Q: What chemical problem does this site on the anti-sigma factor antagonist pose for a nanobody?

A: It is a largely helical surface where greasy side chains lie beside arginines, so a binder must cover the former while accommodating the charge of the latter. All structures and binding effects here are computed, not measured.

Q: Take these sequences, each numbered sequentially, without antibody numbering conventions.

Target: MSSHPEPLHLDVGTEADGRPRVTVRGELSYITAPAVDEQLRALPGPGPGHGGADVVIDLAEVSFCDSSGLAALLSAHRRTSRRGGTVVLRSPQGPMRRILRLTGVEVLFEIEETHAADLDAAAGSQA

Starting nanobody: EVQLVESGGGLVQAGGSLRLSCVASGITLGDRFMAWYRQPPGNERDWVATIYETVEGTADSVKGRFTVSRDNAKNTLYLQMNSLEPEDTATYYCWDFFTDIWGQGTLVTVSS

Predicted starting complex, target first:
Amino acid sequence: MSSHPEPLHLDVGTEADGRPRVTVRGELSYITAPAVDEQLRALPGPGPGHGGADVVIDLAEVSFCDSSGLAALLSAHRRTSRRGGTVVLRSPQGPMRRILRLTGVEVLFEIEETHAADLDAAAGSQA
Amino acid sequence: EVQLVESGGGLVQAGGSLRLSCVASGITLGDRFMAWYRQPPGNERDWVATIYETVEGTADSVKGRFTVSRDNAKNTLYLQMNSLEPEDTATYYCWDFFTDIWGQGTLVTVSS
């Protein structure tokens, strides 16, 4: 019987203010967390046009997270903090938000909501 | 073998204070992600406080009253609980994130 990894999609981008961003879609679990961790390690460090040391992790489309997924976020926090920055977690949805609170992991991060107009522009025409 | 042993619980009057201890063996606390949880009678286990490297955090319900700290020389995690209220009555557990090991818990009873 073949094991089928949960779909994971990672997009790398840059915020308007220069902060690197990783968008995570799907499940952040034992199977997928290594790929997320690798991508977060590969992000550019502080420098001109990179918004200082901060990193944005967009969680709006994360459907599941287990302890391995949280470990990947903790690793990102550790790396970012050592270089003087903050990890911003964007738009964790209901189940993800609940596990962050239940485990206390959210105290290490800045939590930020995605503006609704930004989401609508990505999905289709606004005007 | 990793083992966490909580102590310091007991009966205390509302407004009083207690300090809980969690002694670790099989791991060095160092900069690890550690937390305190509590389980009120008949309820699920709730997060209370977290410490990771130099970052500390507490649940809103205990903010300003409880403080987490650690003493690496004694390999011990502490929870200082002040201004105790009857709703703080619970069994308090120490937890290590990396190993997912829990202590056996220490009971705190706050009487009005």
């Amino acid at each position: 019987m073949s094991s089928h990894p949960e779909p994971l999609h990672l997009d790398v981008g840059t915020e308007a203010d220069g902060r690197p961003r990783v968008t995570v879609r799907g499940e952040l679990s034992y199977i997928t967390a290594p790929a997320v961790d690798e991508q977060l390690r590969a992000l550019p460090g502080p420098g001109p046009g990179h918004g200082g040391a901060d990193v944005v992790i967009d969680l709006a489309e994360v459907s599941f997270c287990d302890s391995s997924g949280l470990a990947a976020l903790l690793s990102a926090h550790r790396r970012t903090s050592r270089r003087g920055g903050t990890v911003v977690l964007r738009s964790p949805q209901g189940p993800m938000r609940r596990i962050l609170r239940l485990t206390g992991v959210e105290v290490l991060f800045e939590i930020e909501e995605t503006h609704a107009a930004d989401l609508d522009a990505a999905a289709g025409s606004q005007a | 073998e990793v083992q966490l042993v909580e102590s310091g619980g007991g009966l205390v009057q509302a407004g009083g204070s207690l300090r809980l201890s969690c002694v670790a063996s099989g791991i060095t606390l160092g900069d690890r992600f550690m937390a305190w949880y509590r389980q009120p009678p008949g309820n699920e286990r709730d997060w209370v406080a977290t410490i990771y490297e130099t970052v500390e955090g507490t649940a809103d319900s205990v903010k300003g009253r409880f403080t987490v700290s650690r003493d690496n020389a004694k390999n011990t995690l502490y929870l200082q609980m002040n201004s105790l209220e009857p709703e703080d009555t619970a069994t308090y557990y120490c937890w290590d994130f990396f190993t997912d090991i829990w202590g056996q818990g220490t009971l705190v009873t706050v009487s009005s």

How do they meet?

A: The binder's Phe33, Tyr52, Val55 and Phe97 cover a hydrophobic patch including the target's Leu70, Leu74, Val105 and Leu108. Binder Asp31 and Glu53 pair with target Arg78, while framework residues Tyr37 and Trp47 meet the target around Thr103. Each round mutates the parent sequence, meaning the best design so far.

Q: What does G57R+F97W do? In CDR2, Gly57 grazes target Val107; in CDR3, Phe97 lies against target Ser67, Leu70, Ala71 and Leu74.

A: This variant is expected to be a much weaker binder, and it has no reliable placement. Both mutations add bulk, so either might crowd the interface.

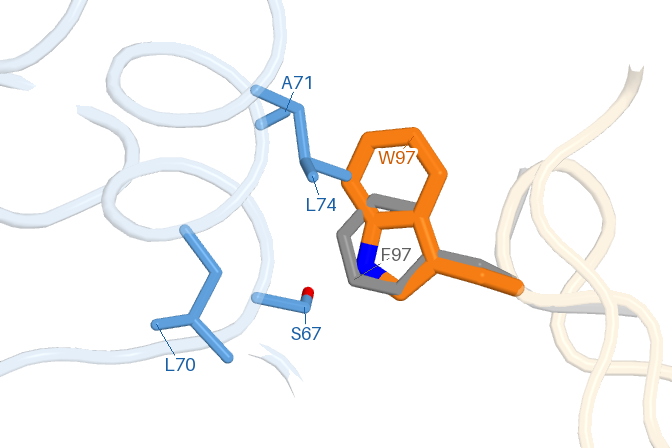
F97W, overlaid on the parent's pose, by target Ser67, Leu70, Ala71 and Leu74, with the old side chain gray, the new orange and target residues blue. Dashes in these pictures mark polar contacts in a single prediction; a bond that most other predictions lack is treated as absent in the text.

Q: And F33Y? Phe33, in CDR1, rests on target Leu74, Val105 and Leu108.

A: A weaker binder is expected. The model cannot place it confidently, so no contacts explain why the hydroxyl hurts in this setting.

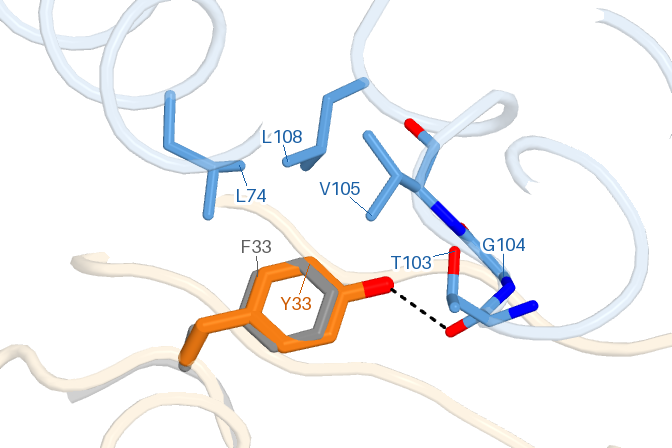
F33Y near target Leu74, Thr103, Gly104, Val105 and Leu108.

Q: What about Y52F+F97L? Tyr52, in CDR2, touches target Leu74, His77 and Leu108, and Phe97 spans Ser67 to Leu74.

A: The pair is expected to make a stronger binder and becomes the parent sequence. Phe52 contacts target Leu74, Arg78 and Leu108, while Leu97 keeps Leu70 and Leu74. Shedding a hydroxyl and trimming a ring may suit this greasy surface, though their contributions cannot be separated.

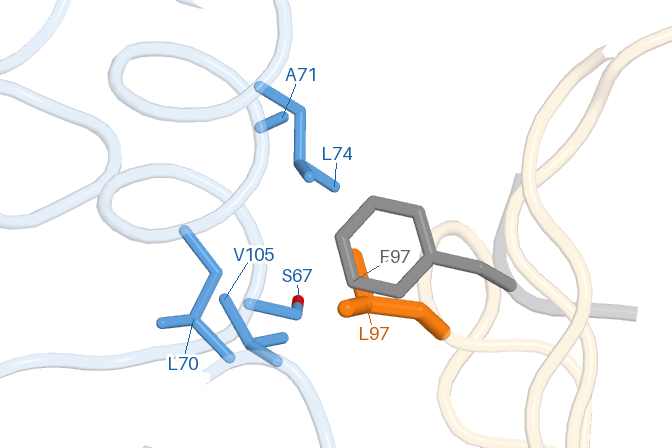
F97L beside target Ser67, Leu70, Ala71, Leu74 and Val105.

Q: How does F33Y+V55S fare? Phe33 sits on the hydrophobic patch, and Val55 leans on target Leu108.

A: We expect a stronger binder, and both mutations carry forward. Tyr33 retains the ring's contacts and hydrogen-bonds to the target backbone at Thr103, Gly104 and Val105; Ser55 only brushes His77 and Leu108. Since F33Y alone did harm earlier, its value seems to depend on the changes at 52, 55 or 97.

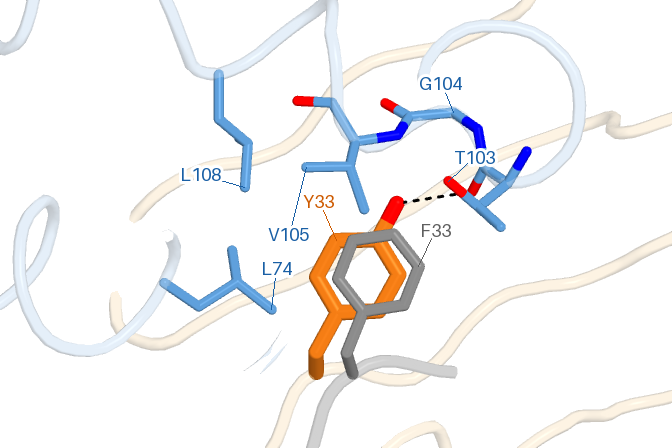
F33Y with target Leu74, Thr103, Gly104, Val105 and Leu108.

Q: What of E53D? Glu53 lies along target Arg78 and forms salt bridges with it and Arg82.

A: It is expected to be a stronger binder, making it the new parent sequence. Asp53 keeps those interactions, Asp31 regains its bridge to Arg78, and Ser55 hydrogen-bonds to target His77. Trp47 loses target Thr103, and Leu97 loses Ala71 and Leu74. The shorter acid may seat the loop better against the arginines.

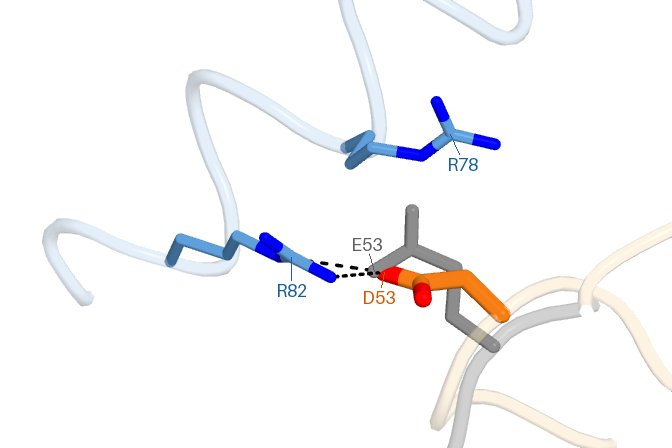
E53D beside target Arg78 and Arg82.

Q: And T54G+E56T? Thr54 has no lasting target contact, and Glu56 skims target Leu108.

A: Expected binding is about the same, so the parent sequence stays. Gly54 remains out of contact and Thr56 is just as marginal, suggesting neither side chain contributes much.

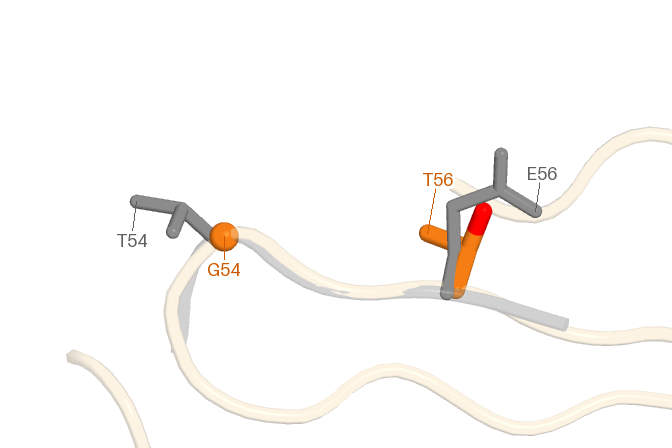
T54G and E56T, with no target residue near enough to draw.

Q: What happens with F52Y+S55I? Phe52 contacts target Leu74, His77, Arg78 and Leu108, and Ser55 hydrogen-bonds to His77.

A: The expectation is a much weaker binder. Tyr52 hydrogen-bonds to the Leu74 backbone, Ile55 meets Leu108, and minor contacts appear elsewhere. However, the bond to His77 disappears and Asp53 no longer lies along Arg78. The extra bulk may displace CDR2.

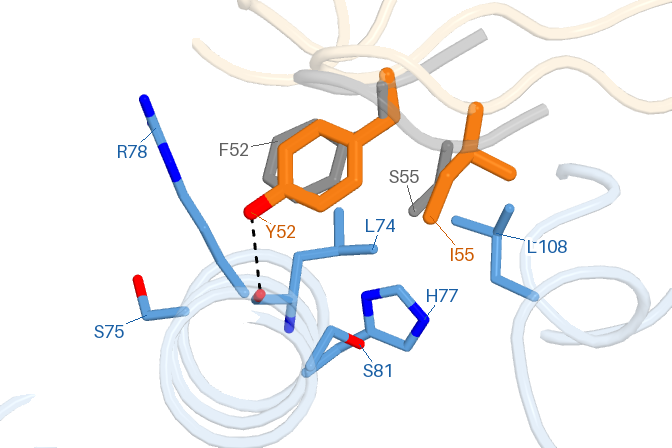
F52Y and S55I near target Leu74, His77, Arg78 and Leu108.

Q: What about F98Y? Phe98, in CDR3, only just reaches target Ser67.

A: It should be an equivalent binder by prediction, and is not kept. Tyr98 gains target Ala71, while Tyr37 loses its hydrogen bond to the Thr103 backbone, perhaps an even trade.

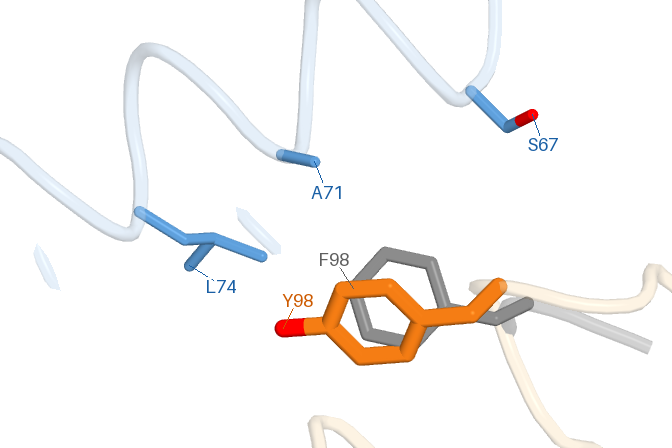
F98Y near target Ser67, Ala71 and Leu74.

Q: And D53T, at the acid that bridges target Arg78 and Arg82?

A: That is expected to be a weaker binder. Thr53 still touches Arg78, and Trp47 regains target Thr103, but the salt bridges from 53 vanish. The negative charge probably matters more than mere contact.

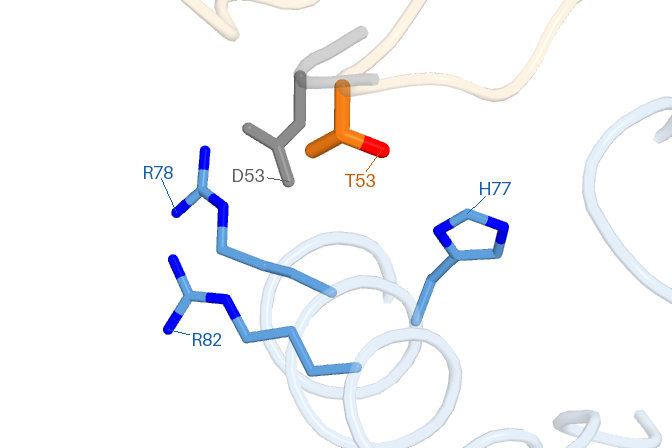
D53T by target His77, Arg78 and Arg82.

Q: How about T58Y+F98Y? Thr58 grazes target Val107, as Phe98 does Ser67.

A: No real change in binding is expected, and the parent sequence stands. Tyr58 finds no stable partner, Tyr98 brushes target Ala71 and Leu74, and Tyr37 loses its Thr103 bond. These peripheral rings apparently bury little.

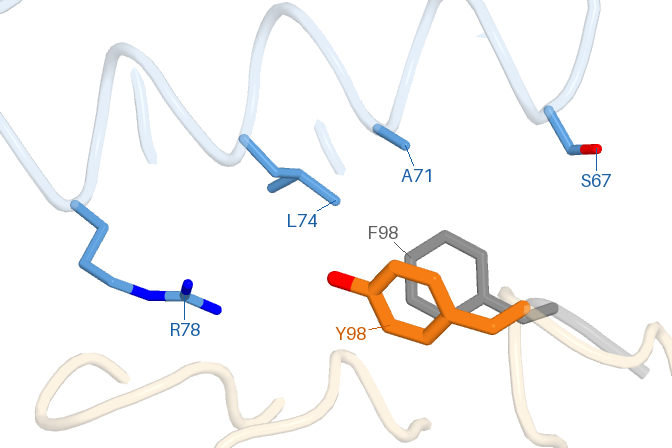
F98Y with target Ser67, Ala71, Leu74 and Arg78.

Q: What does T54G+S55T do? Thr54 stays clear of the target, while Ser55 bonds to target His77.

A: Together they give what is expected to be a weaker binder. Gly54 makes no contact, and Thr55 rests against His77 and Leu108 without the hydrogen bond; Tyr37's Thr103 bond also goes. Because T54G was tolerated alongside E56T, threonine's added methyl at 55 is the likelier cause.

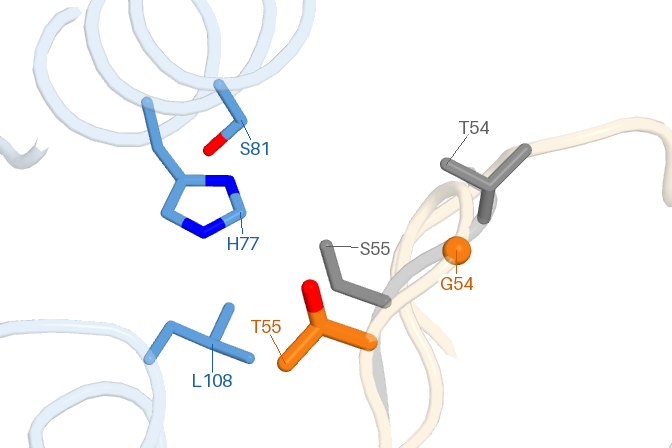
S55T and T54G near target His77, Ser81 and Leu108.

Q: And G30E, at a CDR1 position with no regular target contact?

A: Expected strength is essentially unchanged, so it is not adopted. Glu30 finds no partner either. Asp31's bridge to target Arg78 and Tyr37's bond to Thr103 drop out, suggesting both are dispensable.

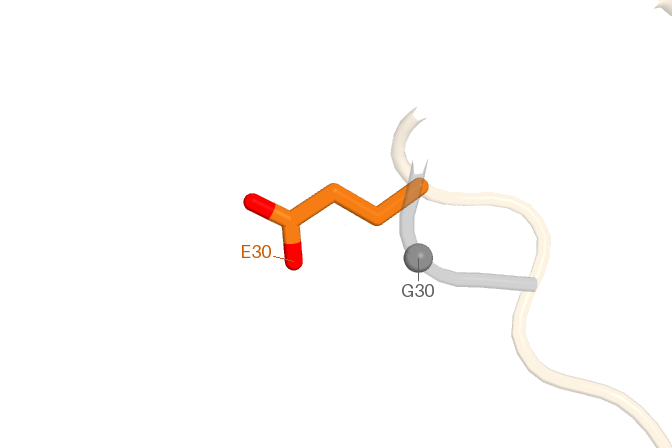
G30E, with no target residue within drawing range.

Q: What about Y33I+F52I? Both rings touch target Leu74 and Leu108, and Tyr33 also bonds to the target backbone.

A: A much weaker binder is expected, with no dependable docking. Isoleucine is hydrophobic but probably cannot replace broad, flat rings, and it lacks Tyr33's hydroxyl.

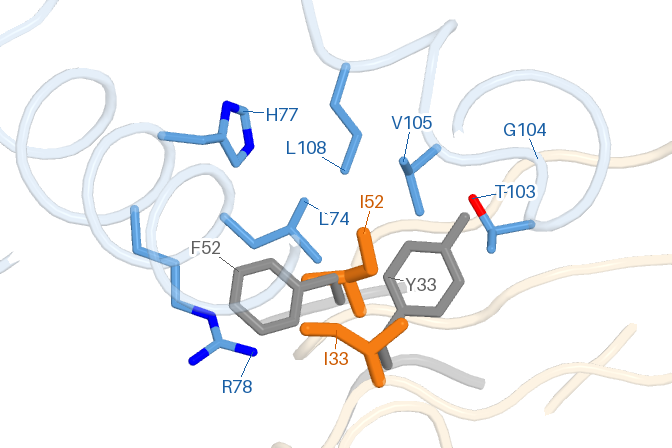
Y33I and F52I amid target Leu74, His77, Arg78, Gly104, Val105 and Leu108.

Q: And D31I+L97A? Asp31 pairs with target Arg78, and Leu97 touches Leu70.

A: This is expected to be a far weaker binder. Its position on the target is uncertain, but removing a charge and uncovering Leu70 could each contribute.

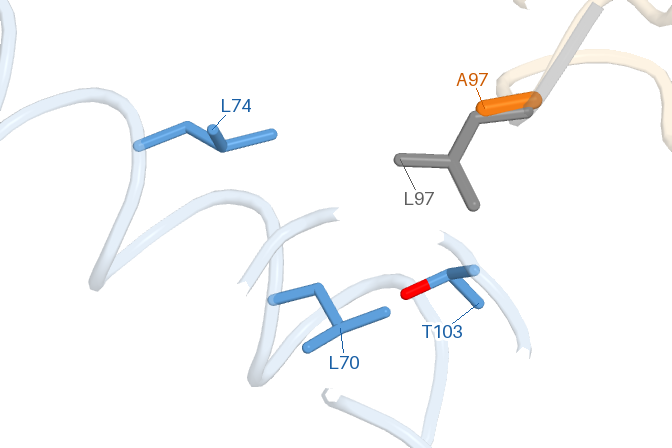
L97A, overlaid on the parent's pose, near target Leu70, Leu74 and Thr103.

Q: How does F52I+D53G fare? Phe52 covers target Leu74 and Leu108, and Asp53 engages Arg78 and Arg82.

A: We expect a much weaker binder, and no trustworthy complex emerges. Losing the ring and the acid plausibly undermines both hydrophobic and ionic contact, and glycine may loosen the loop.

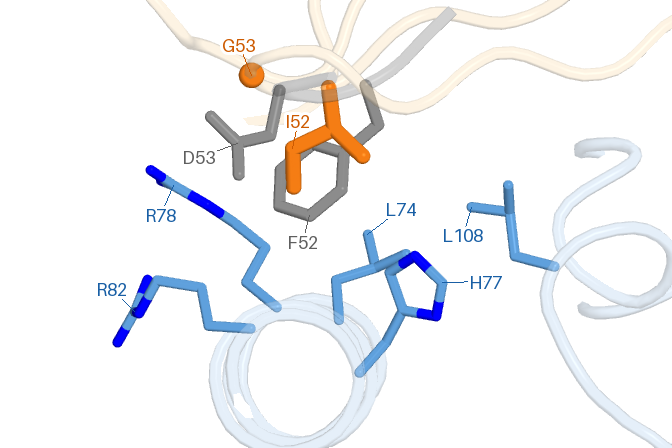
F52I and D53G by target Leu74, His77, Arg78, Arg82 and Leu108.

Q: What of D53L+S55G, replacing the binder's partners for those arginines and target His77?

A: The result is expected to be a far weaker binder, without a settled orientation. Neither new side chain can form salt bridges or hydrogen bonds, which likely leaves CDR2 poorly anchored.

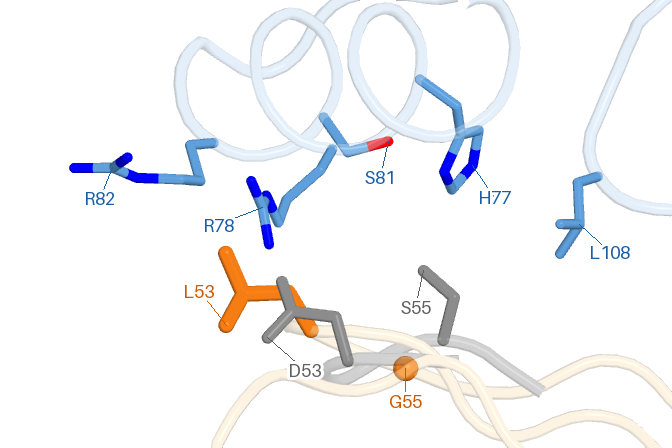
D53L and S55G near target His77, Arg78, Arg82 and Leu108.

Q: And D31I+D53Q? Both aspartates pair with target Arg78, and Asp53 also with Arg82.

A: A much weaker binder is the expected outcome. Ile31 and Gln53 both touch Arg78, but neither offsets its charge, the likely problem. Trp47 gains target Thr103, while Ser55's bond to His77 and Tyr37's to Thr103 are lost.

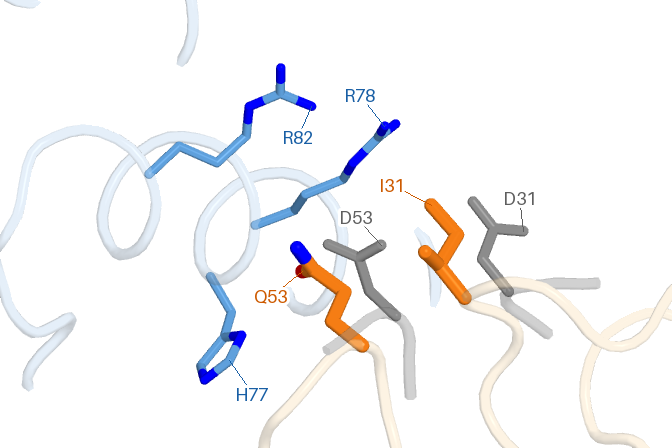
D31I and D53Q beside target His77, Arg78 and Arg82.

Q: Which design comes out best?

A: The one carrying F33Y+Y52F+E53D+V55S+F97L. It has a confidently modelled interface and is expected to be a much stronger binder than the start.

Its sequence: EVQLVESGGGLVQAGGSLRLSCVASGITLGDRYMAWYRQPPGNERDWVATIFDTSEGTADSVKGRFTVSRDNAKNTLYLQMNSLEPEDTATYYCWDLFTDIWGQGTLVTVSS

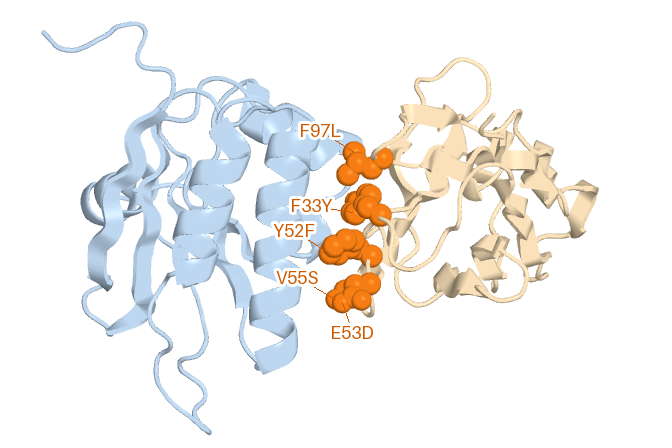
The final complex, with the target pale blue, the binder pale orange and the mutated side chains as orange spheres.

Q: What does this target want from a binder?

A: The predictions favor aromatic rings over its Leu74 and Leu108: phenylalanine at binder position 52 and, given the accompanying mutations, tyrosine at 33, whose hydroxyl reaches the target backbone. They favor a short acid at 53 for Arg78 and Arg82, supported by Asp31, a small serine at 55 for His77, and a medium hydrophobe, leucine, at 97 for Leu70. Binder Tyr37, Trp47 and Trp95 complete the interface along the target's Leu102 to Val107.

The predictions argue against neutralizing 53 or enlarging 55. Isoleucine at 33 or 52 and tryptophan or alanine at 97 also look unfavorable, though each appears only with another mutation. The changes at 30, 54, 56, 58 and 98 offer no predicted gain.